Scientist: Our target is a LuxR C-terminal-related transcriptional regulator from Epilithonimonas, possibly just one domain of it. The binder is a nanobody, numbered straight along its chain.
Target sequence: MMNFIALWDKFMLVEQKSSICNIKQLKRYPYFYNQLVSSYPELTTGQLQFCAMLRLNFTTKEIANYTNISVRSVETRKNRLRKLMNIPSDVDLNKWMMDF
Starting nanobody: QVQLQESGGGLVQAGGSLRLSCAASGQIDSIKTMGWFRQAPGKEREFVALILRRRGSTYYADSVQGRFTISRDNAETTVYLQMNSLKPEDTAVYYCAASSYPPSFTTPLYDYWGQGTQVTVSS

In silico complex, binder last:
Amino acid sequence: MMNFIALWDKFMLVEQKSSICNIKQLKRYPYFYNQLVSSYPELTTGQLQFCAMLRLNFTTKEIANYTNISVRSVETRKNRLRKLMNIPSDVDLNKWMMDF
Amino acid sequence: QVQLQESGGGLVQAGGSLRLSCAASGQIDSIKTMGWFRQAPGKEREFVALILRRRGSTYYADSVQGRFTISRDNAETTVYLQMNSLKPEDTAVYYCAASSYPPSFTTPLYDYWGQGTQVTVSS
């Protein structure tokens, strides 16, 4: 299972052409993890990794490719996350996670 | 040590508009999120709208999307809730809330609360 350090390496690869943006976003990454666990202690490690991918603005297709699961399975995970975090149906999950 | 004071509540006819204000004072530098919750008689306090103090991002409950607008002043000390196309179902005590946590749609993650202001929408 990918952890936040492994997502850091993947994030650096994806954002290689936006190094200034990457540095600012990455400085907030330990804060994001701690706040997420503190606010939602029931999240599994897999759900935390999923939240991190959303924060890095991965699309459904990109998540499916990187985790080697179907697009439908990713959509199911999105729906579970909305229920767990009480996220309104019209809220963009990527935007929400990036505002964390 | 943050104080929140709501104002602007009242009685209004269905279809009408009302503007709520929430002034924050005290040690506000640590506040990241401000928002509005409401509680109708016999119901639990429910999320209405929130705004990130610095970024200005806004989020709304499904029941108010497109009718209510949350905003803030330039000093980022006062938050407003413009409520348009009001319905009797919007009748509730409206509470301003603030938190040093990231944005949240649930009450336990808000550290500071106002005393509430009554909004009554008659048919």
What does the site look like?

Colleague: It combines greasy and charged patches. N86, I87, P88, V91 and W96 form a largely apolar surface; D99 offers negative charge at one edge, and Y40 and E42 lie at another. Q35, S38, S39 and F100 complete the part facing CDR3. Every structure and every ranking we discuss is a computer prediction, not a laboratory measurement.

Scientist: The first candidate carries three CDR3 substitutions: Y101F, P103A and F105Y. In the baseline, Y101 only grazes Q35, P103 rests on W96 and D99, and F105 sits among N86, I87, P88 and W96. How does it do?

Colleague: It ranks far worse, so the baseline stands. The model gives no pose it trusts, leaving no new contacts to read. Perhaps tyrosine's added hydroxyl suits the apolar surface poorly, but three changes together can't assign blame.

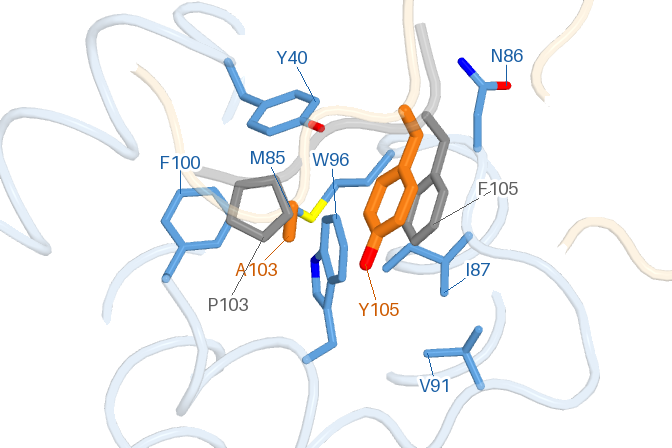
Close-up of F105Y and P103A laid onto the earlier pose, near target residues N86, I87 and W96, with old side chains gray, new ones orange and target residues blue. These views use one predicted model apiece and draw its polar contacts as dashes; the text counts only contacts that most of the models share.

Scientist: Next come R55K in CDR2 with S99G and T106R in CDR3. R55 forms a salt bridge with D99 and hydrogen bonds to the backbone of M98 and D99, but lies near the target's R28. S99 has no steady contact, and T106 touches N86.

Colleague: This candidate is superior by the score and becomes the baseline. K55 keeps the D99 salt bridge. R106 pairs with E42, lies against Y40 and N86, and hydrogen-bonds to the backbone of L84. The likely gain is positive charge meeting E42, though the three substitutions aren't separated.

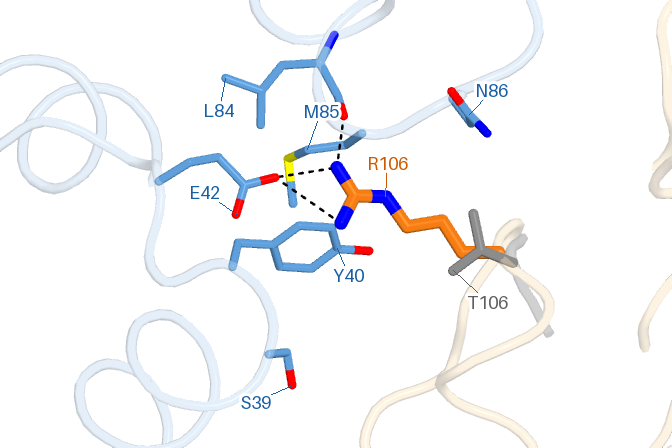
Close-up of T106R with target residues Y40, E42, L84 and N86.

Scientist: Now P102F, alone. P102 is a CDR3 proline resting on F100. Does a large aromatic ring help?

Colleague: By the score it is far inferior, and the baseline is unchanged. F102 actually touches more: Y31, Q35, L36, S39 and F100. But neighboring Y101 loses its contacts with F100, and Y59 no longer packs against K95. The bulkier ring probably disturbs its surroundings more than its own contacts repay.

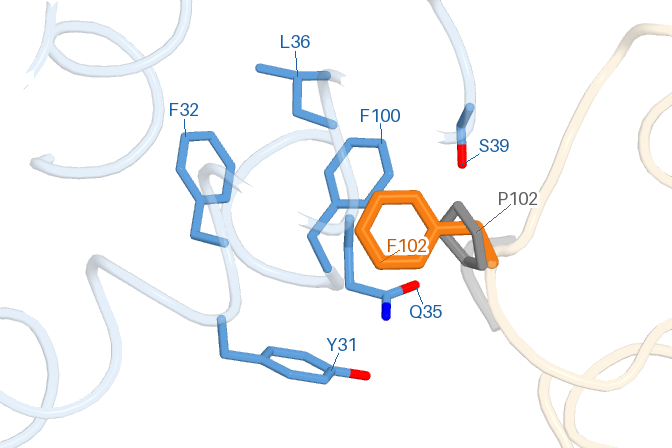
Close-up of P102F with target residues Y31, Q35, S39 and F100.

Scientist: What about Y101R, also alone? In the current baseline, Y101 packs against Q35 and F100 and hydrogen-bonds to F100's backbone.

Colleague: That one ranks better, and R101 is carried forward. It gives up those contacts for a hydrogen bond to S38. A long, polar arginine plausibly suits the serines here, even though Y59 loses its packing on K95 and P103 its packing on F100.

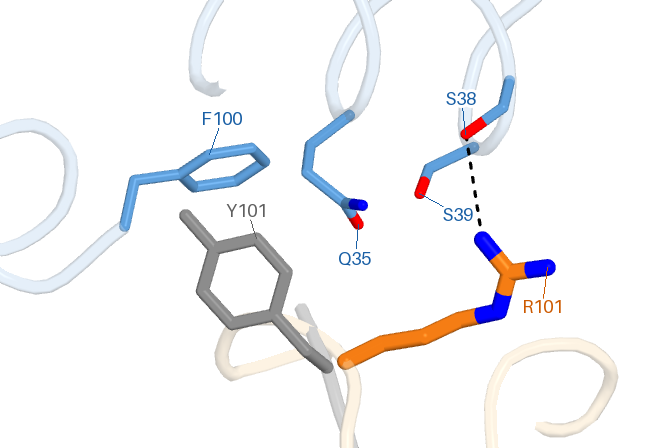
Close-up of Y101R with target residues Q35, S38, S39 and F100.

Scientist: The next pair is Y59M in CDR2 and R106W in CDR3. Y59 packs on V91 and W96 and hydrogen-bonds to K95 and D99; R106 holds E42 and lies on Y40.

Colleague: Far worse; neither substitution is kept. No reliable pose emerges. Methionine cannot replace tyrosine's hydroxyl, and tryptophan cannot form a salt bridge with E42, so either loss could contribute.

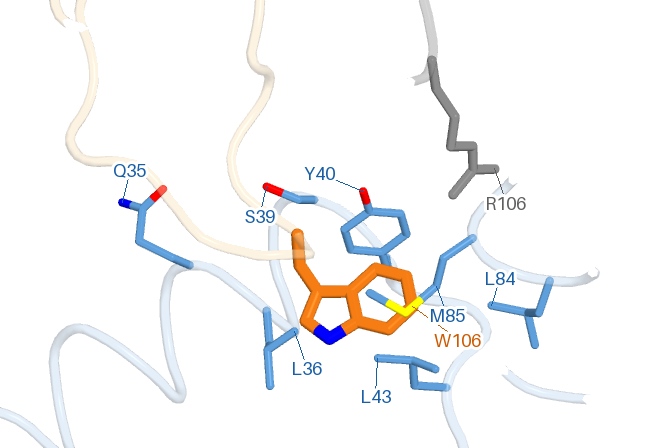
Close-up of R106W laid onto the earlier pose, near target residues Y40, L84 and M85.

Scientist: Then Y59P, R101Y and F105W together. Y59 has the contacts just described, R101 bonds to S38, and F105 packs on N86, I87, P88, V91 and W96, with its backbone hydrogen-bonded to N86.

Colleague: The candidate is far inferior by the score, and the baseline holds. Again the model can't settle on a pose. Proline removes Y59's aromatic ring and hydroxyl, a plausible cost, but the trio leaves the contributions of R101Y and F105W unresolved.

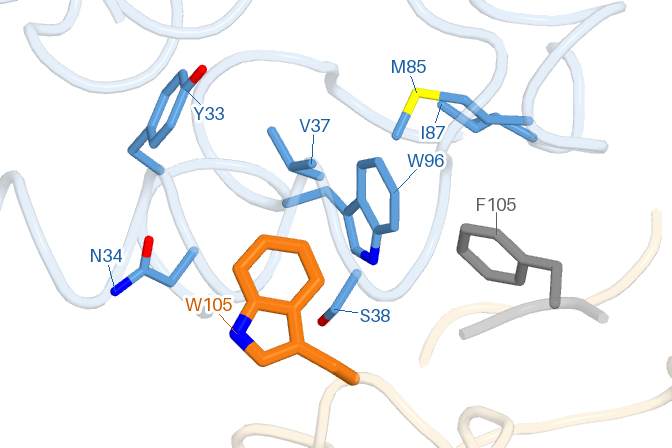
Close-up of F105W laid onto the earlier pose, near target residues M85, I87 and W96.

Scientist: Let's test F105Y by itself. It adds just one hydroxyl to the ring that packs on N86, I87, P88, V91 and W96.

Colleague: Even so, it ranks far worse, and F105 stays. Y105 still packs on N86, I87, P88 and W96, but loses V91 and the backbone hydrogen bond to N86. Elsewhere, F47 and D62 lose contacts with P88, while L50 gains W96 and Y59 gains packing on D99. The added polarity is a likely burden on this greasy surface.

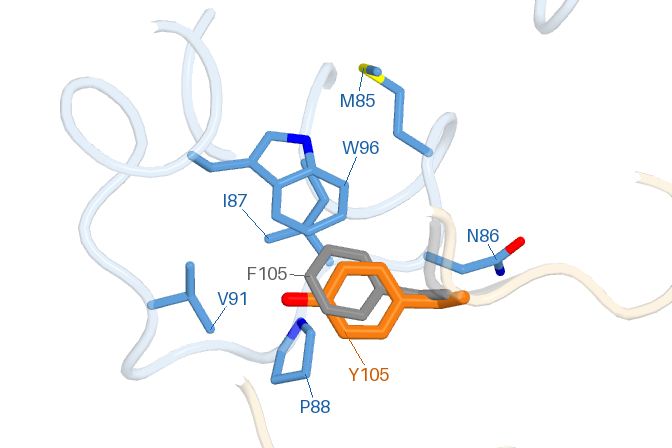
Close-up of F105Y with target residues N86, I87, P88, V91 and W96.

Scientist: Would apolar but non-aromatic side chains do? This candidate has P102L and F105I. P102 rests on Q35 and F100; F105 has its usual contacts.

Colleague: It falls far below the baseline, which remains in place. There is no dependable pose. Isoleucine is greasy but lacks the ring that can stack with W96, which may matter; P102L could also share the cost.

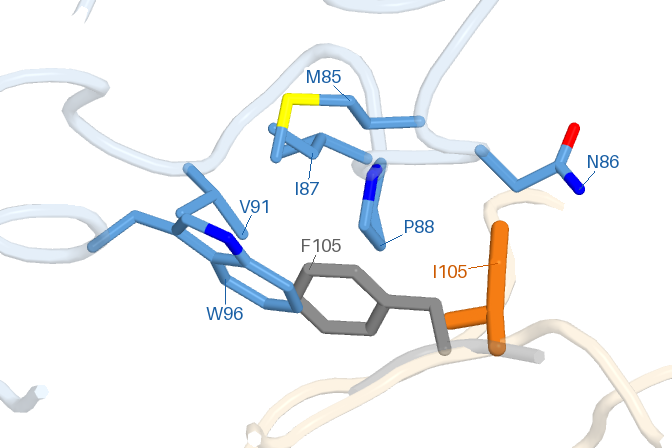
Close-up of F105I with target residues N86, I87, V91 and W96.

Scientist: Turning to CDR1, K32R is a single substitution. K32 makes only passing contact with Y31, D99 and F100.

Colleague: It ranks better, so R32 joins the baseline. It hydrogen-bonds to Y31 and to D99's backbone, despite lying near the like-charged R28. Arginine can form more hydrogen bonds than lysine, which probably helps here.

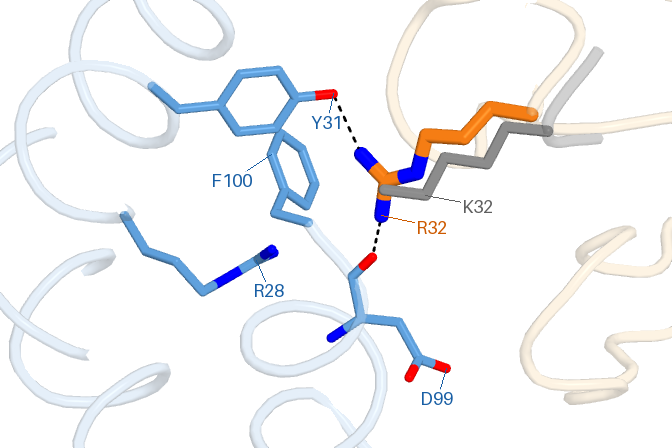
Close-up of K32R with target residues R28, Y31, D99 and F100.

Scientist: Now Y59E, P102V and F105E. Y59 packs on V91 and W96 and bonds to D99; P102 lies on Q35 and F100; F105 fills its apolar site.

Colleague: By the score, far inferior; none is kept. The predicted pose is unreliable. Glutamate at 59 would place negative charge near D99, and at 105 would put charge on a greasy surface. Both are plausible problems, but P102V came along too.

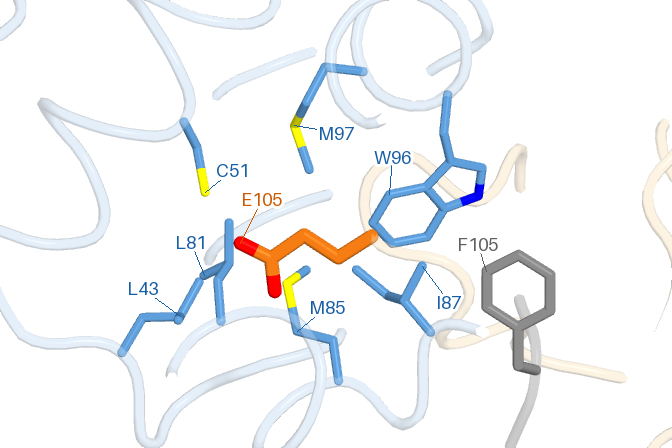
Close-up of F105E laid onto the earlier pose, near target residues M85, I87 and W96.

Scientist: Another trio: Y59N, P103E and F105Y. Y59 and F105 keep the roles we've covered. P103 packs on W96 and D99, and its backbone hydrogen-bonds to W96.

Colleague: This also ranks far worse, leaving the baseline alone. No trustworthy contacts can be read. F105Y was already costly by itself; P103E may add repulsion from D99, but its share is unknown.

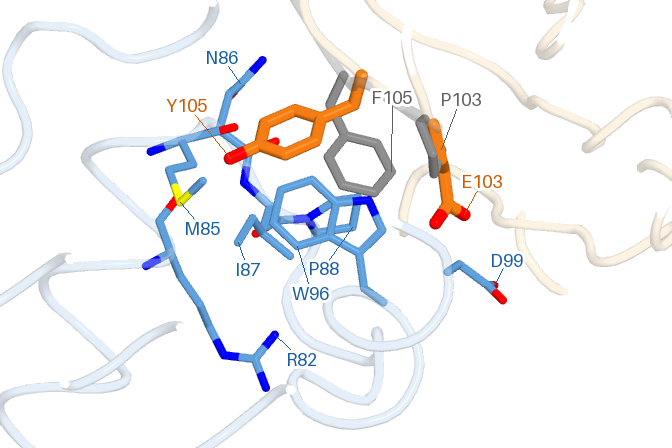
Close-up of F105Y and P103E laid onto the earlier pose, near target residues N86, I87, W96 and D99.

Scientist: What of S57A, Y59F and S100G? S57 and Y59, both in CDR2, hydrogen-bond to D99, and Y59 also packs on V91 and W96. S100 in CDR3 just brushes Y31.

Colleague: The score puts this candidate far behind, and all three original residues stay. The pose is not confident. Alanine and phenylalanine both lack the hydroxyls of the residues they replace, so weaker bonding to D99 is a reasonable suspicion.

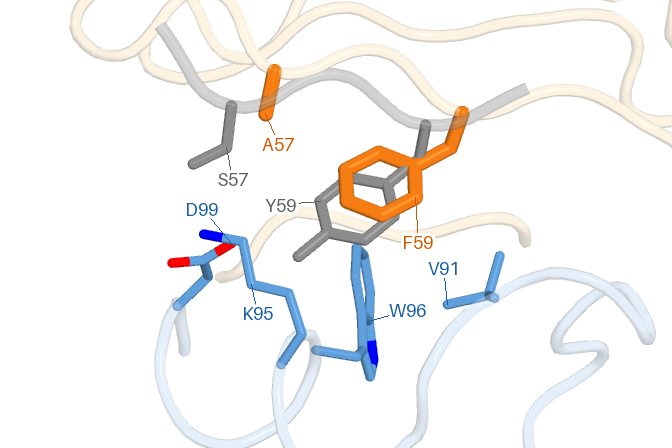
Close-up of Y59F and S57A with target residues V91, K95, W96 and D99.

Scientist: Next, T58N, R101K and P103R. T58 lightly touches K95, R101 now hydrogen-bonds to S39, and P103 sits on W96 and D99.

Colleague: Far worse again, with no change to the baseline. The model offers no firm placement. P103R replaces a compact apolar residue with a long charged one, a possible cause, but the set doesn't isolate it.

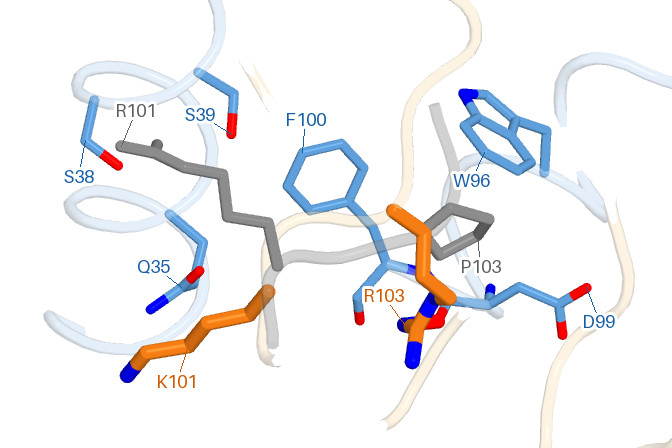
Close-up of P103R and R101K with target residues S38, S39, W96 and D99.

Scientist: Consider L109Y alone, late in CDR3. L109 packs on S39 and Y40.

Colleague: It ranks worse, though the drop is not among the large ones, and L109 is retained. Y109 keeps S39 but loses Y40, while P103 and F105 lose their backbone hydrogen bonds to W96 and N86. The larger, more polar side chain probably fits less well.

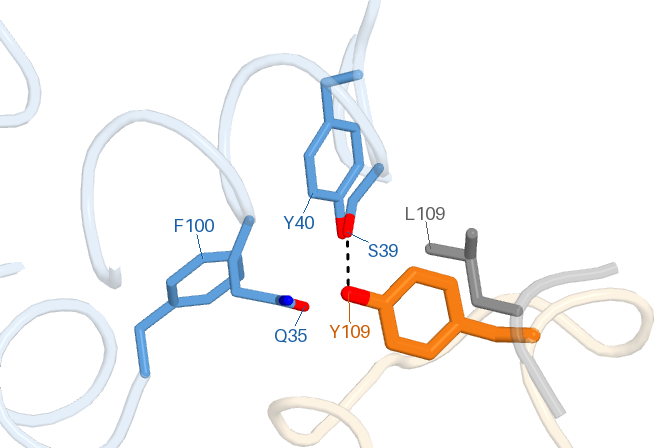
Close-up of L109Y with target residues Q35, S39, Y40 and F100.

Scientist: R32T and Y59F are next. R32 bonds to Y31 and to D99's backbone; Y59 packs on V91 and W96 and bonds to D99.

Colleague: The pair is far inferior by the score, so R32 and Y59 remain. No clear pose results. Threonine is shorter and uncharged, and phenylalanine lacks the hydroxyl; either could weaken the D99 side of the interface.

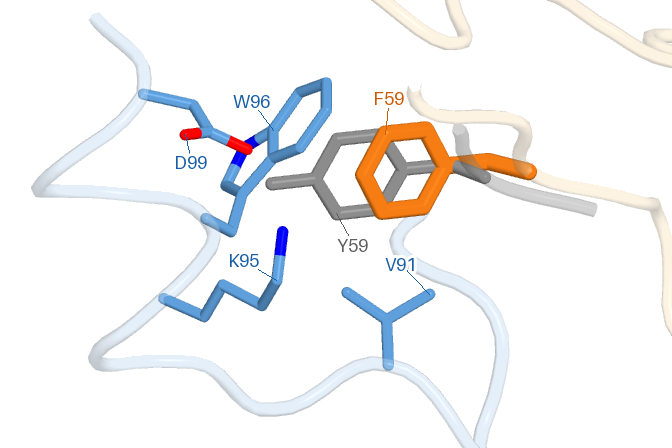
Close-up of Y59F with target residues V91, K95, W96 and D99.

Scientist: S104G and T107A are quieter changes in CDR3. S104 barely meets Y40, and T107 has no steady contact.

Colleague: The candidate is superior by the score, and both substitutions carry forward. Yet G104 still only grazes Y40 and A107 touches nothing steadily. The contacts don't explain the improvement.

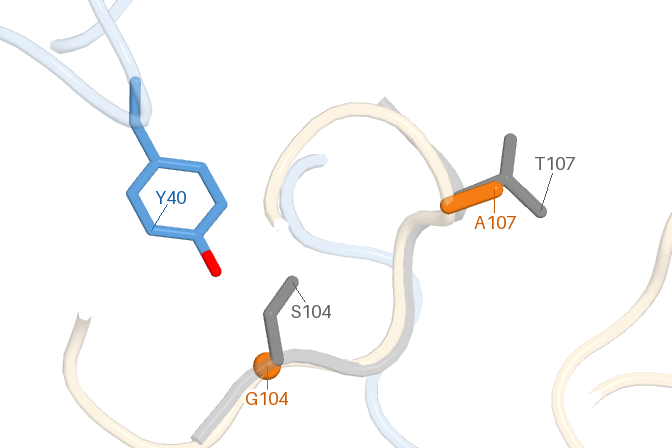
Close-up of S104G and T107A with target residue Y40.

Scientist: With G104 in the baseline, now Y59D, G104L and F105H. Y59 bonds to D99 and packs on V91 and W96; G104 skims Y40; F105 covers the apolar patch.

Colleague: It ranks far worse, and the baseline survives intact. There is no credible pose. Aspartate near D99 would bring like charges together, a likely penalty, though it can't be separated from the other two substitutions.

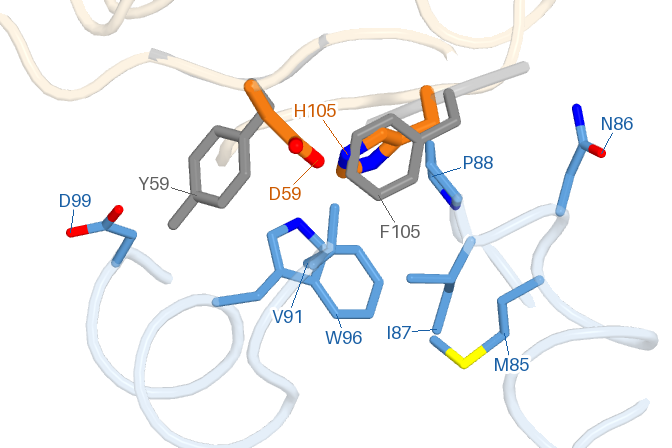
Close-up of F105H and Y59D laid onto the earlier pose, near target residues I87, V91, W96 and D99.

Scientist: How about P103Y with R106I? P103 packs on W96 and D99; R106 pairs with E42, packs on Y40 and bonds to L84's backbone.

Colleague: Far inferior, so both old residues stay. The pose is too uncertain to interpret. Isoleucine cannot keep the charge pairing with E42, but P103Y may be costly as well.

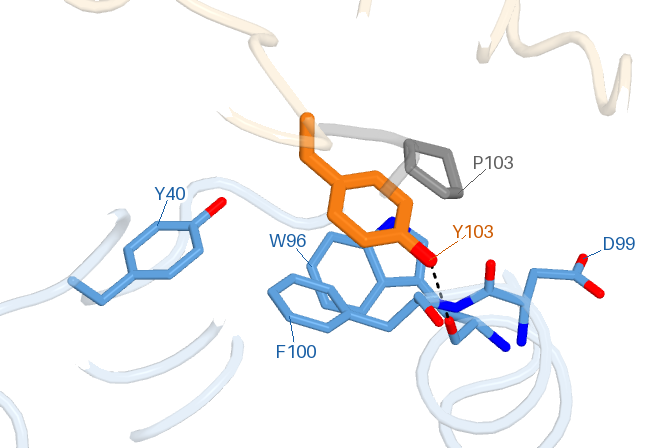
Close-up of P103Y with target residues Y40, W96, D99 and F100.

Scientist: Then P103Y alone, with R106 left in place, separates the two. Does P103 matter by itself?

Colleague: Yes: P103Y alone ranks far worse, and P103 is kept. Y103 only skims Y40, W96 and F100. Y59 gains a bond to K95, but R101 loses S39 and F105 loses V91. Tyrosine's greater bulk probably suits this spot poorly.

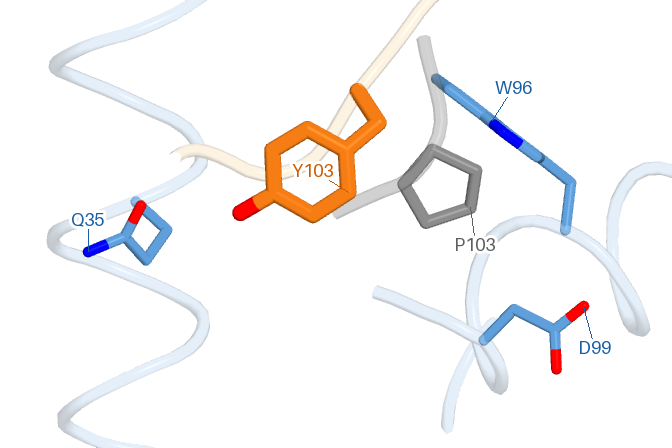
Close-up of P103Y with target residues Q35, W96 and D99.

Scientist: So where does that leave us?

Colleague: The best design is the baseline that gained S104G and T107A. It ranks far better than the start, with a confident predicted interface, and carries K32R, R55K, S99G, Y101R, S104G, T106R and T107A.
Final design: QVQLQESGGGLVQAGGSLRLSCAASGQIDSIRTMGWFRQAPGKEREFVALILRRKGSTYYADSVQGRFTISRDNAETTVYLQMNSLKPEDTAVYYCAAGSRPPGFRAPLYDYWGQGTQVTVSS

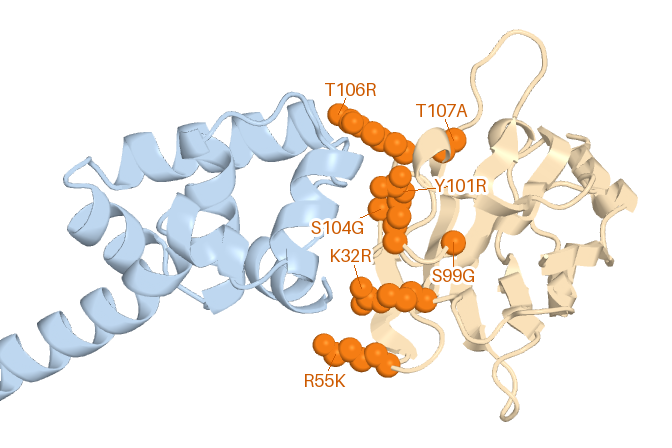
The whole final complex, with the target pale blue, the binder pale orange and the side chains that differ from the start shown as orange spheres.

Scientist: What does this target want from a binder?

Colleague: The predictions favor an aromatic, apolar residue at 105, against N86, I87, P88, V91 and W96. Phenylalanine is the choice to keep: even tyrosine alone costs a lot. Compact prolines suit 102 and 103, where P102F and P103Y each fail alone.

Around D99, the predictions favor K55, S57 and Y59, with R32 reaching its backbone. Keep Y59's ring and hydroxyl together, but with some doubt: every substitution there came with others. Negative charge near D99 is best avoided.

Arginine at 101 suits S38 and S39, and arginine at 106 suits E42 and Y40, though T106R arrived in a group. L109 is preferable to tyrosine. Finally, a contact count can mislead: P102F touches more of the target and still ranks far worse. Whether the final design truly binds remains unknown.